# Nanobody against an Achromobacter SWIM-type domain protein: what each mutation does at the interface

The target here is a SWIM-type domain-containing protein from Achromobacter, possibly just one domain of it. The binder is a nanobody, numbered straight along the chain as shown, so the positions won't match the usual antibody schemes.

Target: MANTVQITATPKPFVVFLRGLDARVARTKATGMFDDESRYMELGYSQMLAHVQGREDFSRGRDAENVPPLLADVAELASAWVDGWNAAEESIAMAECSCCYDGFGNPCPHHG

Starting nanobody: EVQLVESGGGLVQAGGSLRLSCVASGIDISRQPIAWYRQPPGNERDWVATIYSTFTFYADSVKGRFTVSRDNAKNTLYLQMNSLEPEDTATYYCWDYDNKIWGQGTLVTVSS

This is the structural model for those sequences.
């Protein structure tokens, strides 16, 4: 199956990177599985991959409404993506100063 | 500060069992995928098992022998290893997908 490649004479071929492709492939694989346990595991794997994509999209500056089109039409994948995005945002806040958000004046053990 | 600390490694006879622990701080492991990897001597790190939400995933080489779990109250990830084989000899690491943080590792040696 040929994808369209930009016709520029000297650079290496343009490669299309599709956010969420690995999660969508895993979801499609799951729909073809007959074994219930294997299908359940592959569905979960697809959701985990969507979560990871959400985390990476956060770190690259994408907003929470920018759900990848490949994930958006499957509620479980879209939700997992948003969870990953939110988890990444919360992790940065925690890593910067997990004990300084206490508004009652208790100093953080690490920076007073 | 995000930190993962593995423990429970040691020397065990083939056919034996061992339980590894990974205590996390600075993150809430109940809200993100977290994994065990292992690095056999002189080799790259290989994925072993992941837990995400209610899902658990295993490399083919450990299915049926290893069980990943977590205790959310203790913010601790576990790896129960049964029917150990010499090829399971490795340093075992836990991995935080969201922060891309490794623990320091715990060495497991399986003797024949």
């Amino acid at each position: 199956m040929a994808n369209t490649v930009q016709i520029t004479a000297t650079p290496k071929p343009f490669v299309v990177f599709l956010r969420g492709l690995d999660a969508r492939v895993a979801r499609t694989k799951a729909t073809g599985m007959f074994d219930d346990e294997s299908r359940y595991m592959e569905l979960g794997y697809s959701q985990m991959l969507a979560h990871v994509q959400g985390r990476e999209d956060f770190s690259r500056g994408r907003d929470a409404e920018n759900v990848p089109p490949l994930l958006a039409d499957v509620a479980e994948l879209a939700s997992a993506w948003v969870d990953g995005w939110n988890a990444a945002e919360e992790s940065i806040a925690m890593a910067e100063c997990s004990c300084c958000y206490d508004g009652f004046g208790n100093p953080c053990p690490h920076h007073g | 500060e995000v930190q993962l600390v593995e423990s429970g490694g040691g020397l065990v006879q083939a056919g034996g069992s061992l339980r590894l622990s990974c205590v996390a701080s600075g993150i809430d492991i109940s809200r993100q995928p977290i994994a065990w990897y292992r690095q056999p001597p002189g080799n790259e790190r290989d994925w072993v098992a992941t837990i995400y939400s209610t899902f658990t995933f295993y490399a083919d080489s450990v299915k049926g022998r290893f069980t990943v779990s977590r205790d959310n109250a203790k913010n601790t990830l576990y790896l129960q290893m049964n029917s150990l084989e010499p090829e399971d000899t490795a340093t075992y690491y836990c991995w935080d997908y969201d922060n891309k943080i490794w623990g320091q590792g715990t060495l497991v040696t399986v003797s024949s």

In the starting model, the nanobody sits on a helical face of the target. From CDR1, Arg31 forms a salt bridge with the target's Glu90, and Pro33 rests against Met48 and His51. CDR2 supplies most of the greasy contact: Tyr52, Phe55 and Phe57 cover a patch made of Tyr40, Gly44, Tyr45, Gln47, Met48 and His51, while Thr54 hydrogen-bonds to Tyr40. In CDR3, Asp98 pairs with Arg55 and hydrogen-bonds to His51, and Lys100 sits uncomfortably close to Arg55, which has the same charge.

Both the structures and the binding outcomes below are computed estimates, and nobody has tested them at the bench. Each step starts from the current lead, which at first is the starting nanobody.

## Arginine 31 to lysine

Position 31 is in CDR1, where the binder's arginine makes the salt bridge with the target's Glu90.

Affinity for the target, with the current lead as reference, is predicted to be maintained, so the lead stays as it is. The modelled pose shifts, and Lys31 ends up only near His51, without the Glu90 pairing. Elsewhere the binder's Lys63 pairs with Glu37, Asn99 hydrogen-bonds to Arg55, the backbone of Thr54 hydrogen-bonds to Tyr40, and Lys100 no longer crowds Arg55. These gains may offset the lost salt bridge.

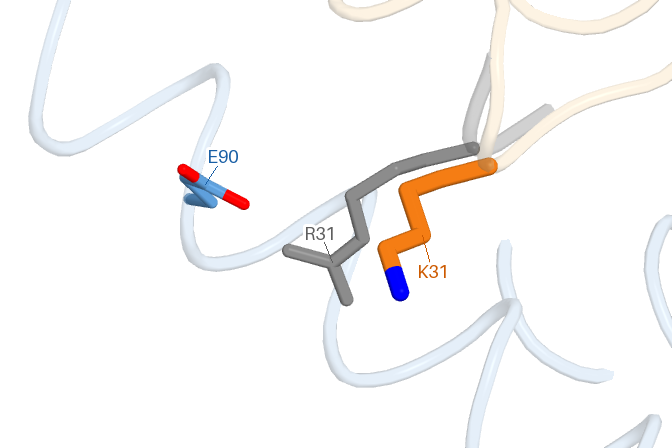
Arginine 31 to lysine beside the target's Glu90, with the old side chain in gray, the new one in orange and the target in blue. Each close-up shows one of several predicted models, with close polar atoms joined by dashes; a bond that most other predictions lack is treated as absent in the text.

## Proline 33 to tyrosine

Also in CDR1, the binder's Pro33 is a small, nonpolar residue lying against Met48 and His51.

If I had to sum up this mutation in a word, it'd be worse, going by the prediction. The lead is unchanged. The model can't settle on a trustworthy placement for the variant, so there are no new contacts to read. Tyrosine is much bulkier than proline, and it may simply be too large for this spot.

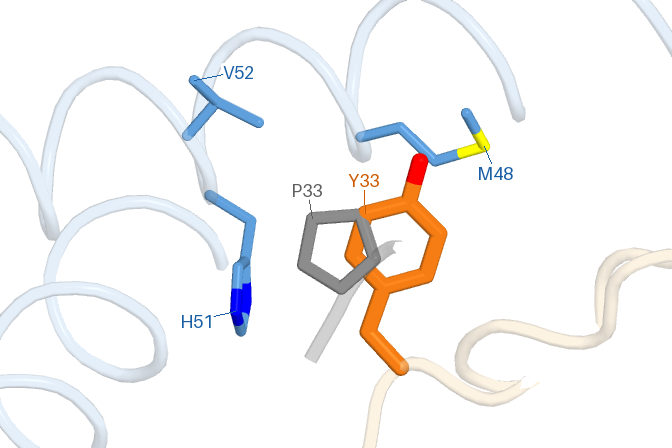
Proline 33 to tyrosine, shown with the target's Met48, His51 and Val52.

## Phenylalanine 57 to glycine

Phe57 belongs to CDR2 and covers the target's Gly44, Tyr45 and Met48.

Predicted verdict on this variant: a badly impaired binder, far behind the current lead, which carries on. No reliable pose comes back. Glycine has no side chain, so the likely reason is that the whole hydrophobic contact disappears.

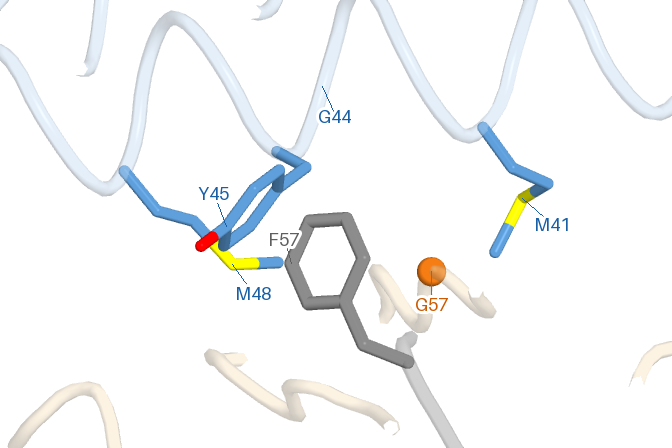
Phenylalanine 57 to glycine, shown with the target's Met41, Gly44, Tyr45 and Met48.

## Tyrosine 52 to asparagine, with asparagine 99 to tryptophan

Two mutations go in together. Tyr52, in CDR2, lies against the target's Gln47, Met48 and His51. Asn99, in CDR3, only grazes Arg55 and Ser91.

With both made, binding is likely to be far poorer than the lead's, which stays in place. The modelled interface is too uncertain to interpret. Asparagine is smaller and more polar than tyrosine, which could cost contact with Met48, but Trp99 could be just as much to blame. This pair can't separate them.

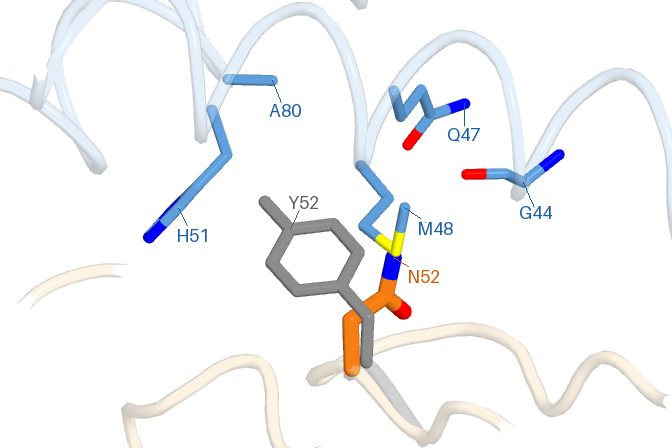
Tyrosine 52 to asparagine, laid onto the earlier pose, with the target's Gly44, Gln47, Met48, His51 and Ala80.

## Phenylalanine 57 to valine, with asparagine 99 to arginine

This is another double. Phe57 is the CDR2 residue on Gly44, Tyr45 and Met48, and Asn99 is the CDR3 residue at the fringe of Arg55 and Ser91.

The double variant's predicted affinity for the target decreases sharply, and the current lead holds. Again there is no dependable pose. Valine offers less hydrophobic surface than phenylalanine, and Arg99 brings a positive charge towards the target's Arg55. Either could hurt, and this step alone doesn't say which does.

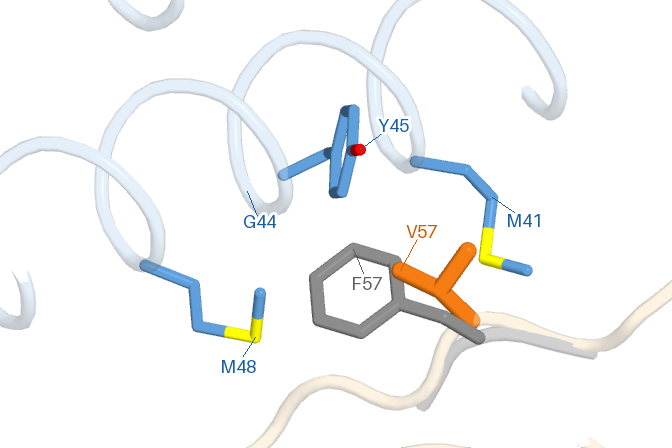
Phenylalanine 57 to valine, laid onto the earlier pose, with the target's Met41, Gly44, Tyr45 and Met48.

## Arginine 31 to asparagine

Back in CDR1, the residue replaced is the binder's arginine that pairs with Glu90.

Affinity relative to the current lead is predicted to decrease, so nothing is carried forward. The model doesn't commit to a binding mode. Asparagine is neutral and can't form a salt bridge with Glu90. Since lysine held level here, keeping a positive charge looks like the relevant difference.

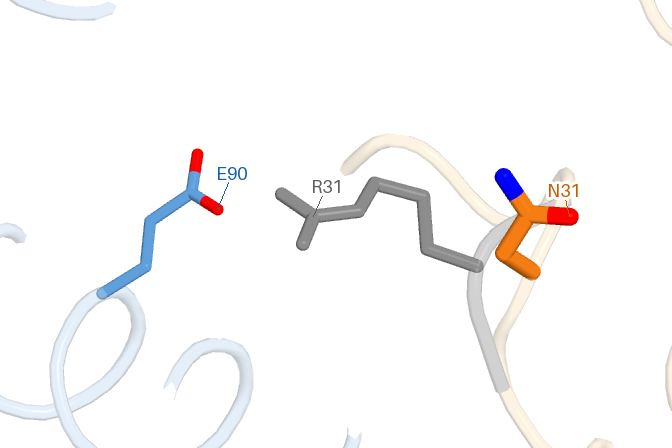
Arginine 31 to asparagine beside the target's Glu90.

## Phenylalanine 57 to valine

Here the CDR2 change is made by itself, replacing the aromatic ring over Gly44, Tyr45 and Met48.

In a word, the prediction is worse, and the lead remains. No pose is solid enough to show what Val57 touches. Valine is still hydrophobic, so the probable problem is size. The version that also had Arg99 fell further, which hints that Arg99 adds harm of its own.

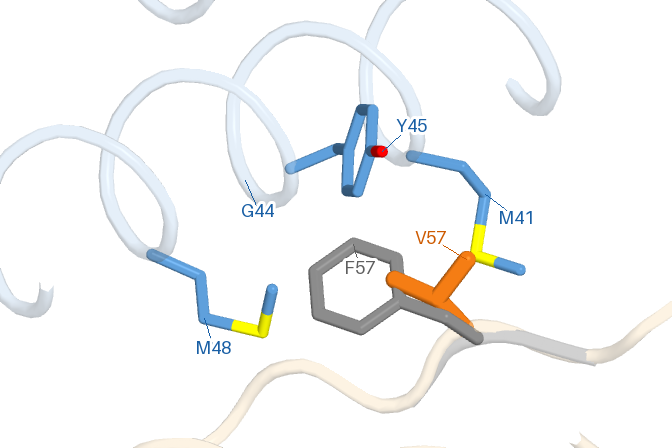
Phenylalanine 57 to valine, laid onto the earlier pose, with the target's Met41, Gly44, Tyr45 and Met48.

## Threonine 50 to aspartate

Thr50 sits at the base of CDR2 and has only a marginal contact with the target's Met48.

Predicted verdict: an impaired binder compared with the current lead, which is kept. The variant's placement is left unresolved. Aspartate puts a negative charge beside a greasy methionine, a poor match that gains nothing obvious in return.

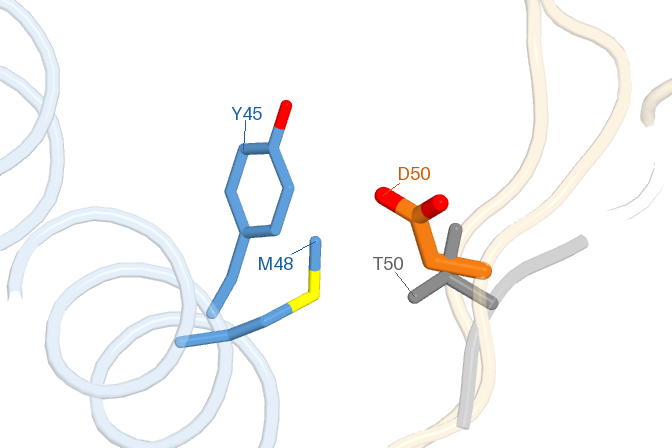
Threonine 50 to aspartate, shown with the target's Tyr45 and Met48.

## Tyrosine 97 to arginine

Tyr97 is in CDR3, and its backbone hydrogen-bonds to the target's Arg55.

If this mutation is made, binding is likely to be poorer than the lead's, so the lead stands. The modelling yields no pose worth reading in detail. The new side chain carries the same charge as Arg55, so repulsion is a reasonable suspect.

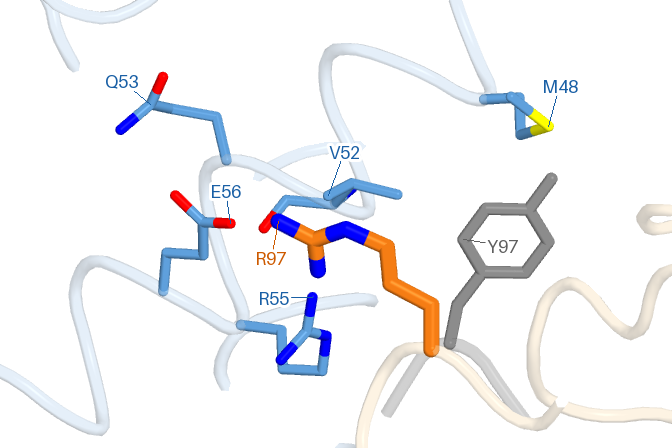
Tyrosine 97 to arginine, laid onto the earlier pose, with the target's Met48, Val52, Gln53, Arg55 and Glu56.

## Proline 33 to threonine

This is the CDR1 position against Met48 and His51 again, now with a small, polar replacement.

The variant's predicted affinity for the target decreases, and the lead doesn't change. Its contacts can't be assigned with any confidence. Threonine isn't large, so bulk is a weak explanation this time. Its polar hydroxyl next to Met48 is a likelier one.

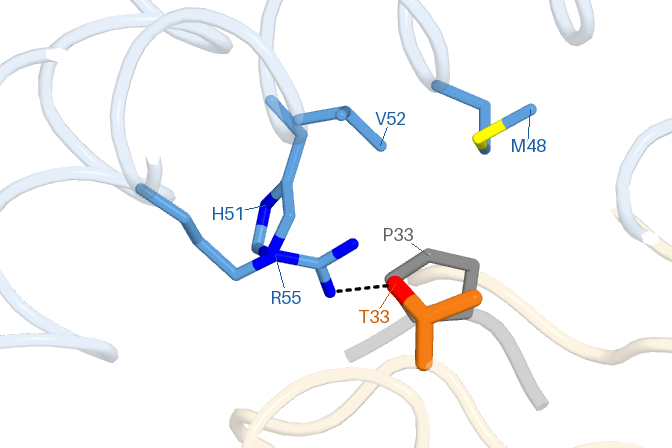
Proline 33 to threonine, shown with the target's Met48, His51, Val52 and Arg55.

## Threonine 54 to glycine

Thr54, in CDR2, hydrogen-bonds to the target's Tyr40.

Affinity is predicted to decrease against the current lead, which continues unchanged. There is no clear picture of the new interface. Glycine lacks the side-chain hydroxyl, so losing a polar partner for Tyr40 is the simplest explanation.

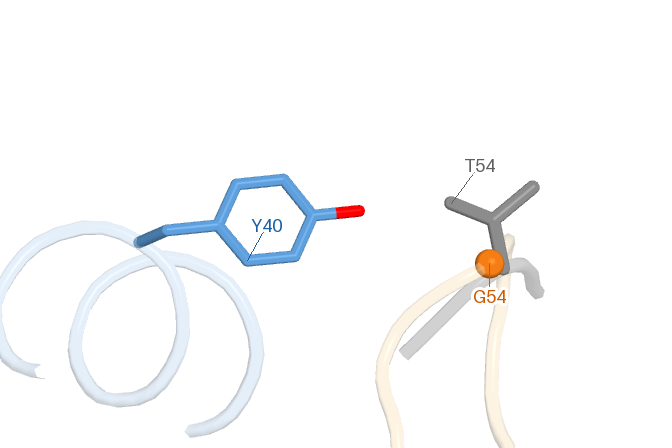
Threonine 54 to glycine beside the target's Tyr40.

## Glycine 26 to isoleucine, with phenylalanine 57 to valine

Gly26, at the start of CDR1, only just reaches the target's Met94. Phe57 is the CDR2 ring on Gly44, Tyr45 and Met48.

Summed up in a word, the pair is predicted to be worse, and the lead stays. The model offers no firm pose. Valine 57 was already worse alone, and its smaller side chain may account for the drop here too. There is no sign that Ile26 rescues it.

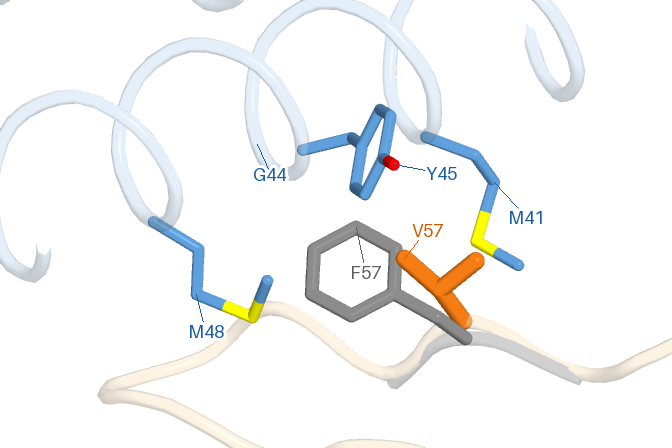
Phenylalanine 57 to valine, from the double variant laid onto the earlier pose, with the target's Met41, Gly44, Tyr45 and Met48.

## Arginine 31 to proline

The CDR1 arginine that pairs with Glu90 is replaced once more, this time by a rigid, uncharged residue.

Predicted verdict: an impaired binder next to the current lead, which is retained. Where the variant would sit is unclear. As with asparagine, the positive charge facing Glu90 is gone, and that probably matters.

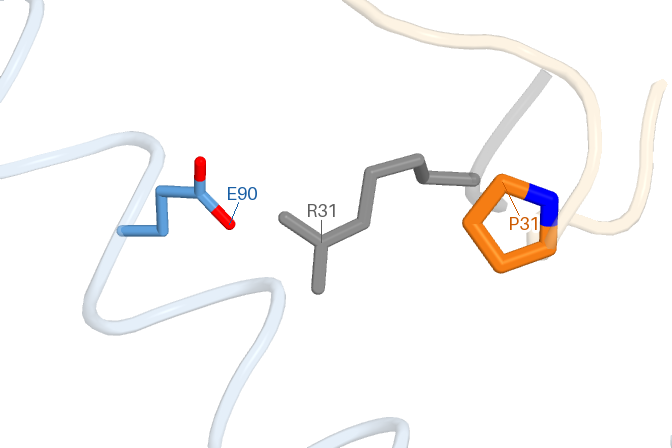
Arginine 31 to proline beside the target's Glu90.

## Proline 33 to leucine, with threonine 56 to asparagine

Two mutations arrive together. Pro33 is the CDR1 residue against Met48 and His51, and Thr56 is a CDR2 residue at the edge of the target's Met41.

With both made, binding is likely to be better than the lead's, so this double variant becomes the current lead. The modelled pose shifts. Leu33 now lies against Arg55, while Asn56 stays on the fringe of Met41. Gln32 gains a hydrogen bond to Ser91, Phe55 reaches Met41 but leaves Gln47, and Asp98 touches Ala88 while giving up its hydrogen bond to His51. Lys100 moves out of Arg55's way. Leucine adds hydrophobic surface, which may help, but the two mutations were never split, so the credit is shared.

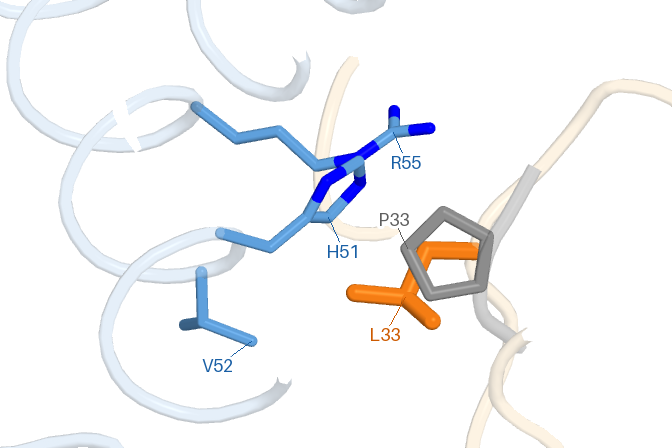
Proline 33 to leucine, with the old binder laid onto the new pose and the target's His51, Val52 and Arg55.

## Tyrosine 97 to phenylalanine, with aspartate 98 to tyrosine

Both residues are in CDR3. In the current lead, Tyr97 lies on the target's Val52. Asp98 forms a salt bridge with Arg55, hydrogen-bonds to Ser91 and also touches Ala88.

The double variant's predicted affinity decreases sharply, and the lead is kept. No convincing pose emerges. Tyrosine at 98 has no negative charge to pair with Arg55, which is the likely weak point, though Phe97 hasn't been judged alone yet.

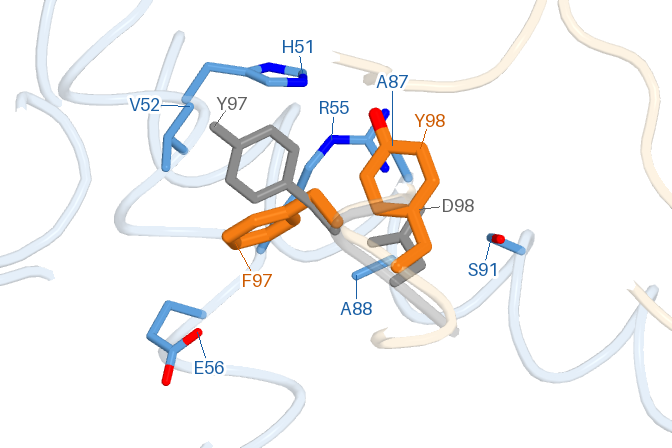
Tyrosine 97 to phenylalanine and aspartate 98 to tyrosine, laid onto the earlier pose, with the target's His51, Val52, Arg55, Glu56, Ala87, Ala88 and Ser91.

## Tyrosine 97 to phenylalanine

Now the CDR3 tyrosine on Val52 changes alone, and Asp98 is left intact.

Affinity is predicted to increase over the current lead, and this variant takes its place. Phe97 keeps Val52 and adds Thr10 and Phe14. Nearby, Trp95 settles on Ala9, and Tyr37 hydrogen-bonds to the backbone of Lys12. Dropping the hydroxyl makes the side chain less polar, which probably suits Val52 and Phe14. It also points to tyrosine 98 as the damaging half of the previous pair.

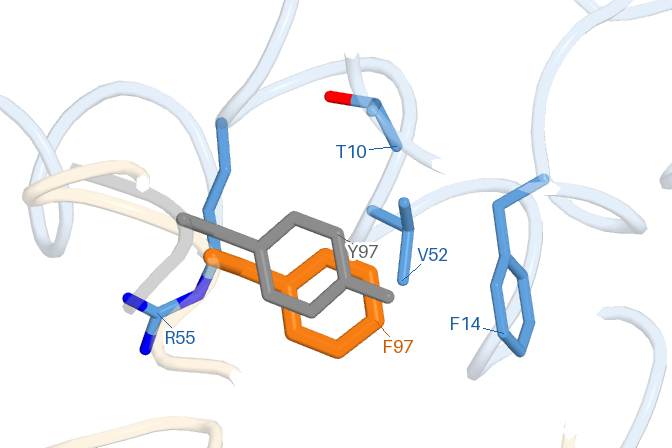
Tyrosine 97 to phenylalanine, shown with the target's Thr10, Phe14, Val52 and Arg55.

## The overall best

The last lead is the overall best: the starting nanobody plus leucine 33, asparagine 56 and phenylalanine 97. It is predicted to bind far better than the start, with moderate confidence in its modelled interface.

Final nanobody: EVQLVESGGGLVQAGGSLRLSCVASGIDISRQLIAWYRQPPGNERDWVATIYSTFNFYADSVKGRFTVSRDNAKNTLYLQMNSLEPEDTATYYCWDFDNKIWGQGTLVTVSS

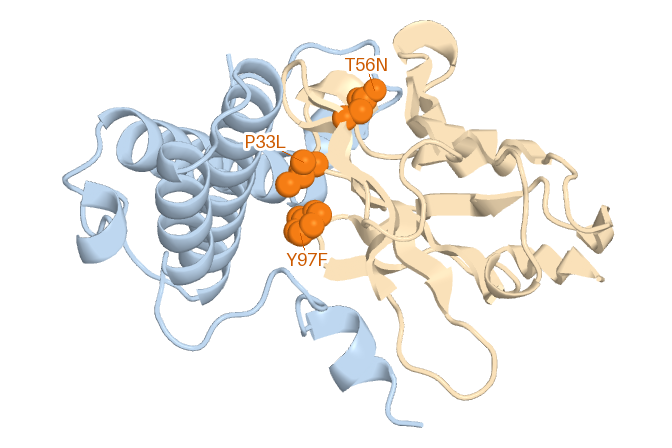
The whole final complex, with the target in pale blue, the binder in pale orange and the side chains that differ from the start as orange spheres.

## What this target wants from a binder

The predictions favor a greasy CDR2 set between charged anchors. At 57, keep a large aromatic: valine is worse and glycine far worse, which fits a need to cover Gly44, Tyr45 and Met48. Tyr52 and Phe55 work the same patch in the final model, but 52 was only changed alongside 99, and 55 was never tested. At 54, keep threonine over glycine, and at 50, avoid aspartate next to Met48.

At 31, a positive charge suits the ground near Glu90. Lysine holds level, while asparagine and proline lose. At 98, keep the aspartate that pairs with Arg55, since tyrosine there appears very costly. At 97, go for phenylalanine, which reaches Val52 and the target's loop at Thr10 and Phe14, and avoid arginine so close to Arg55.

At 33, tyrosine and threonine both lose. Leucine looks promising, but it was only seen together with asparagine 56, so that lesson stays provisional. Bulky or positively charged replacements at 99 also look risky, though both were tried only in pairs.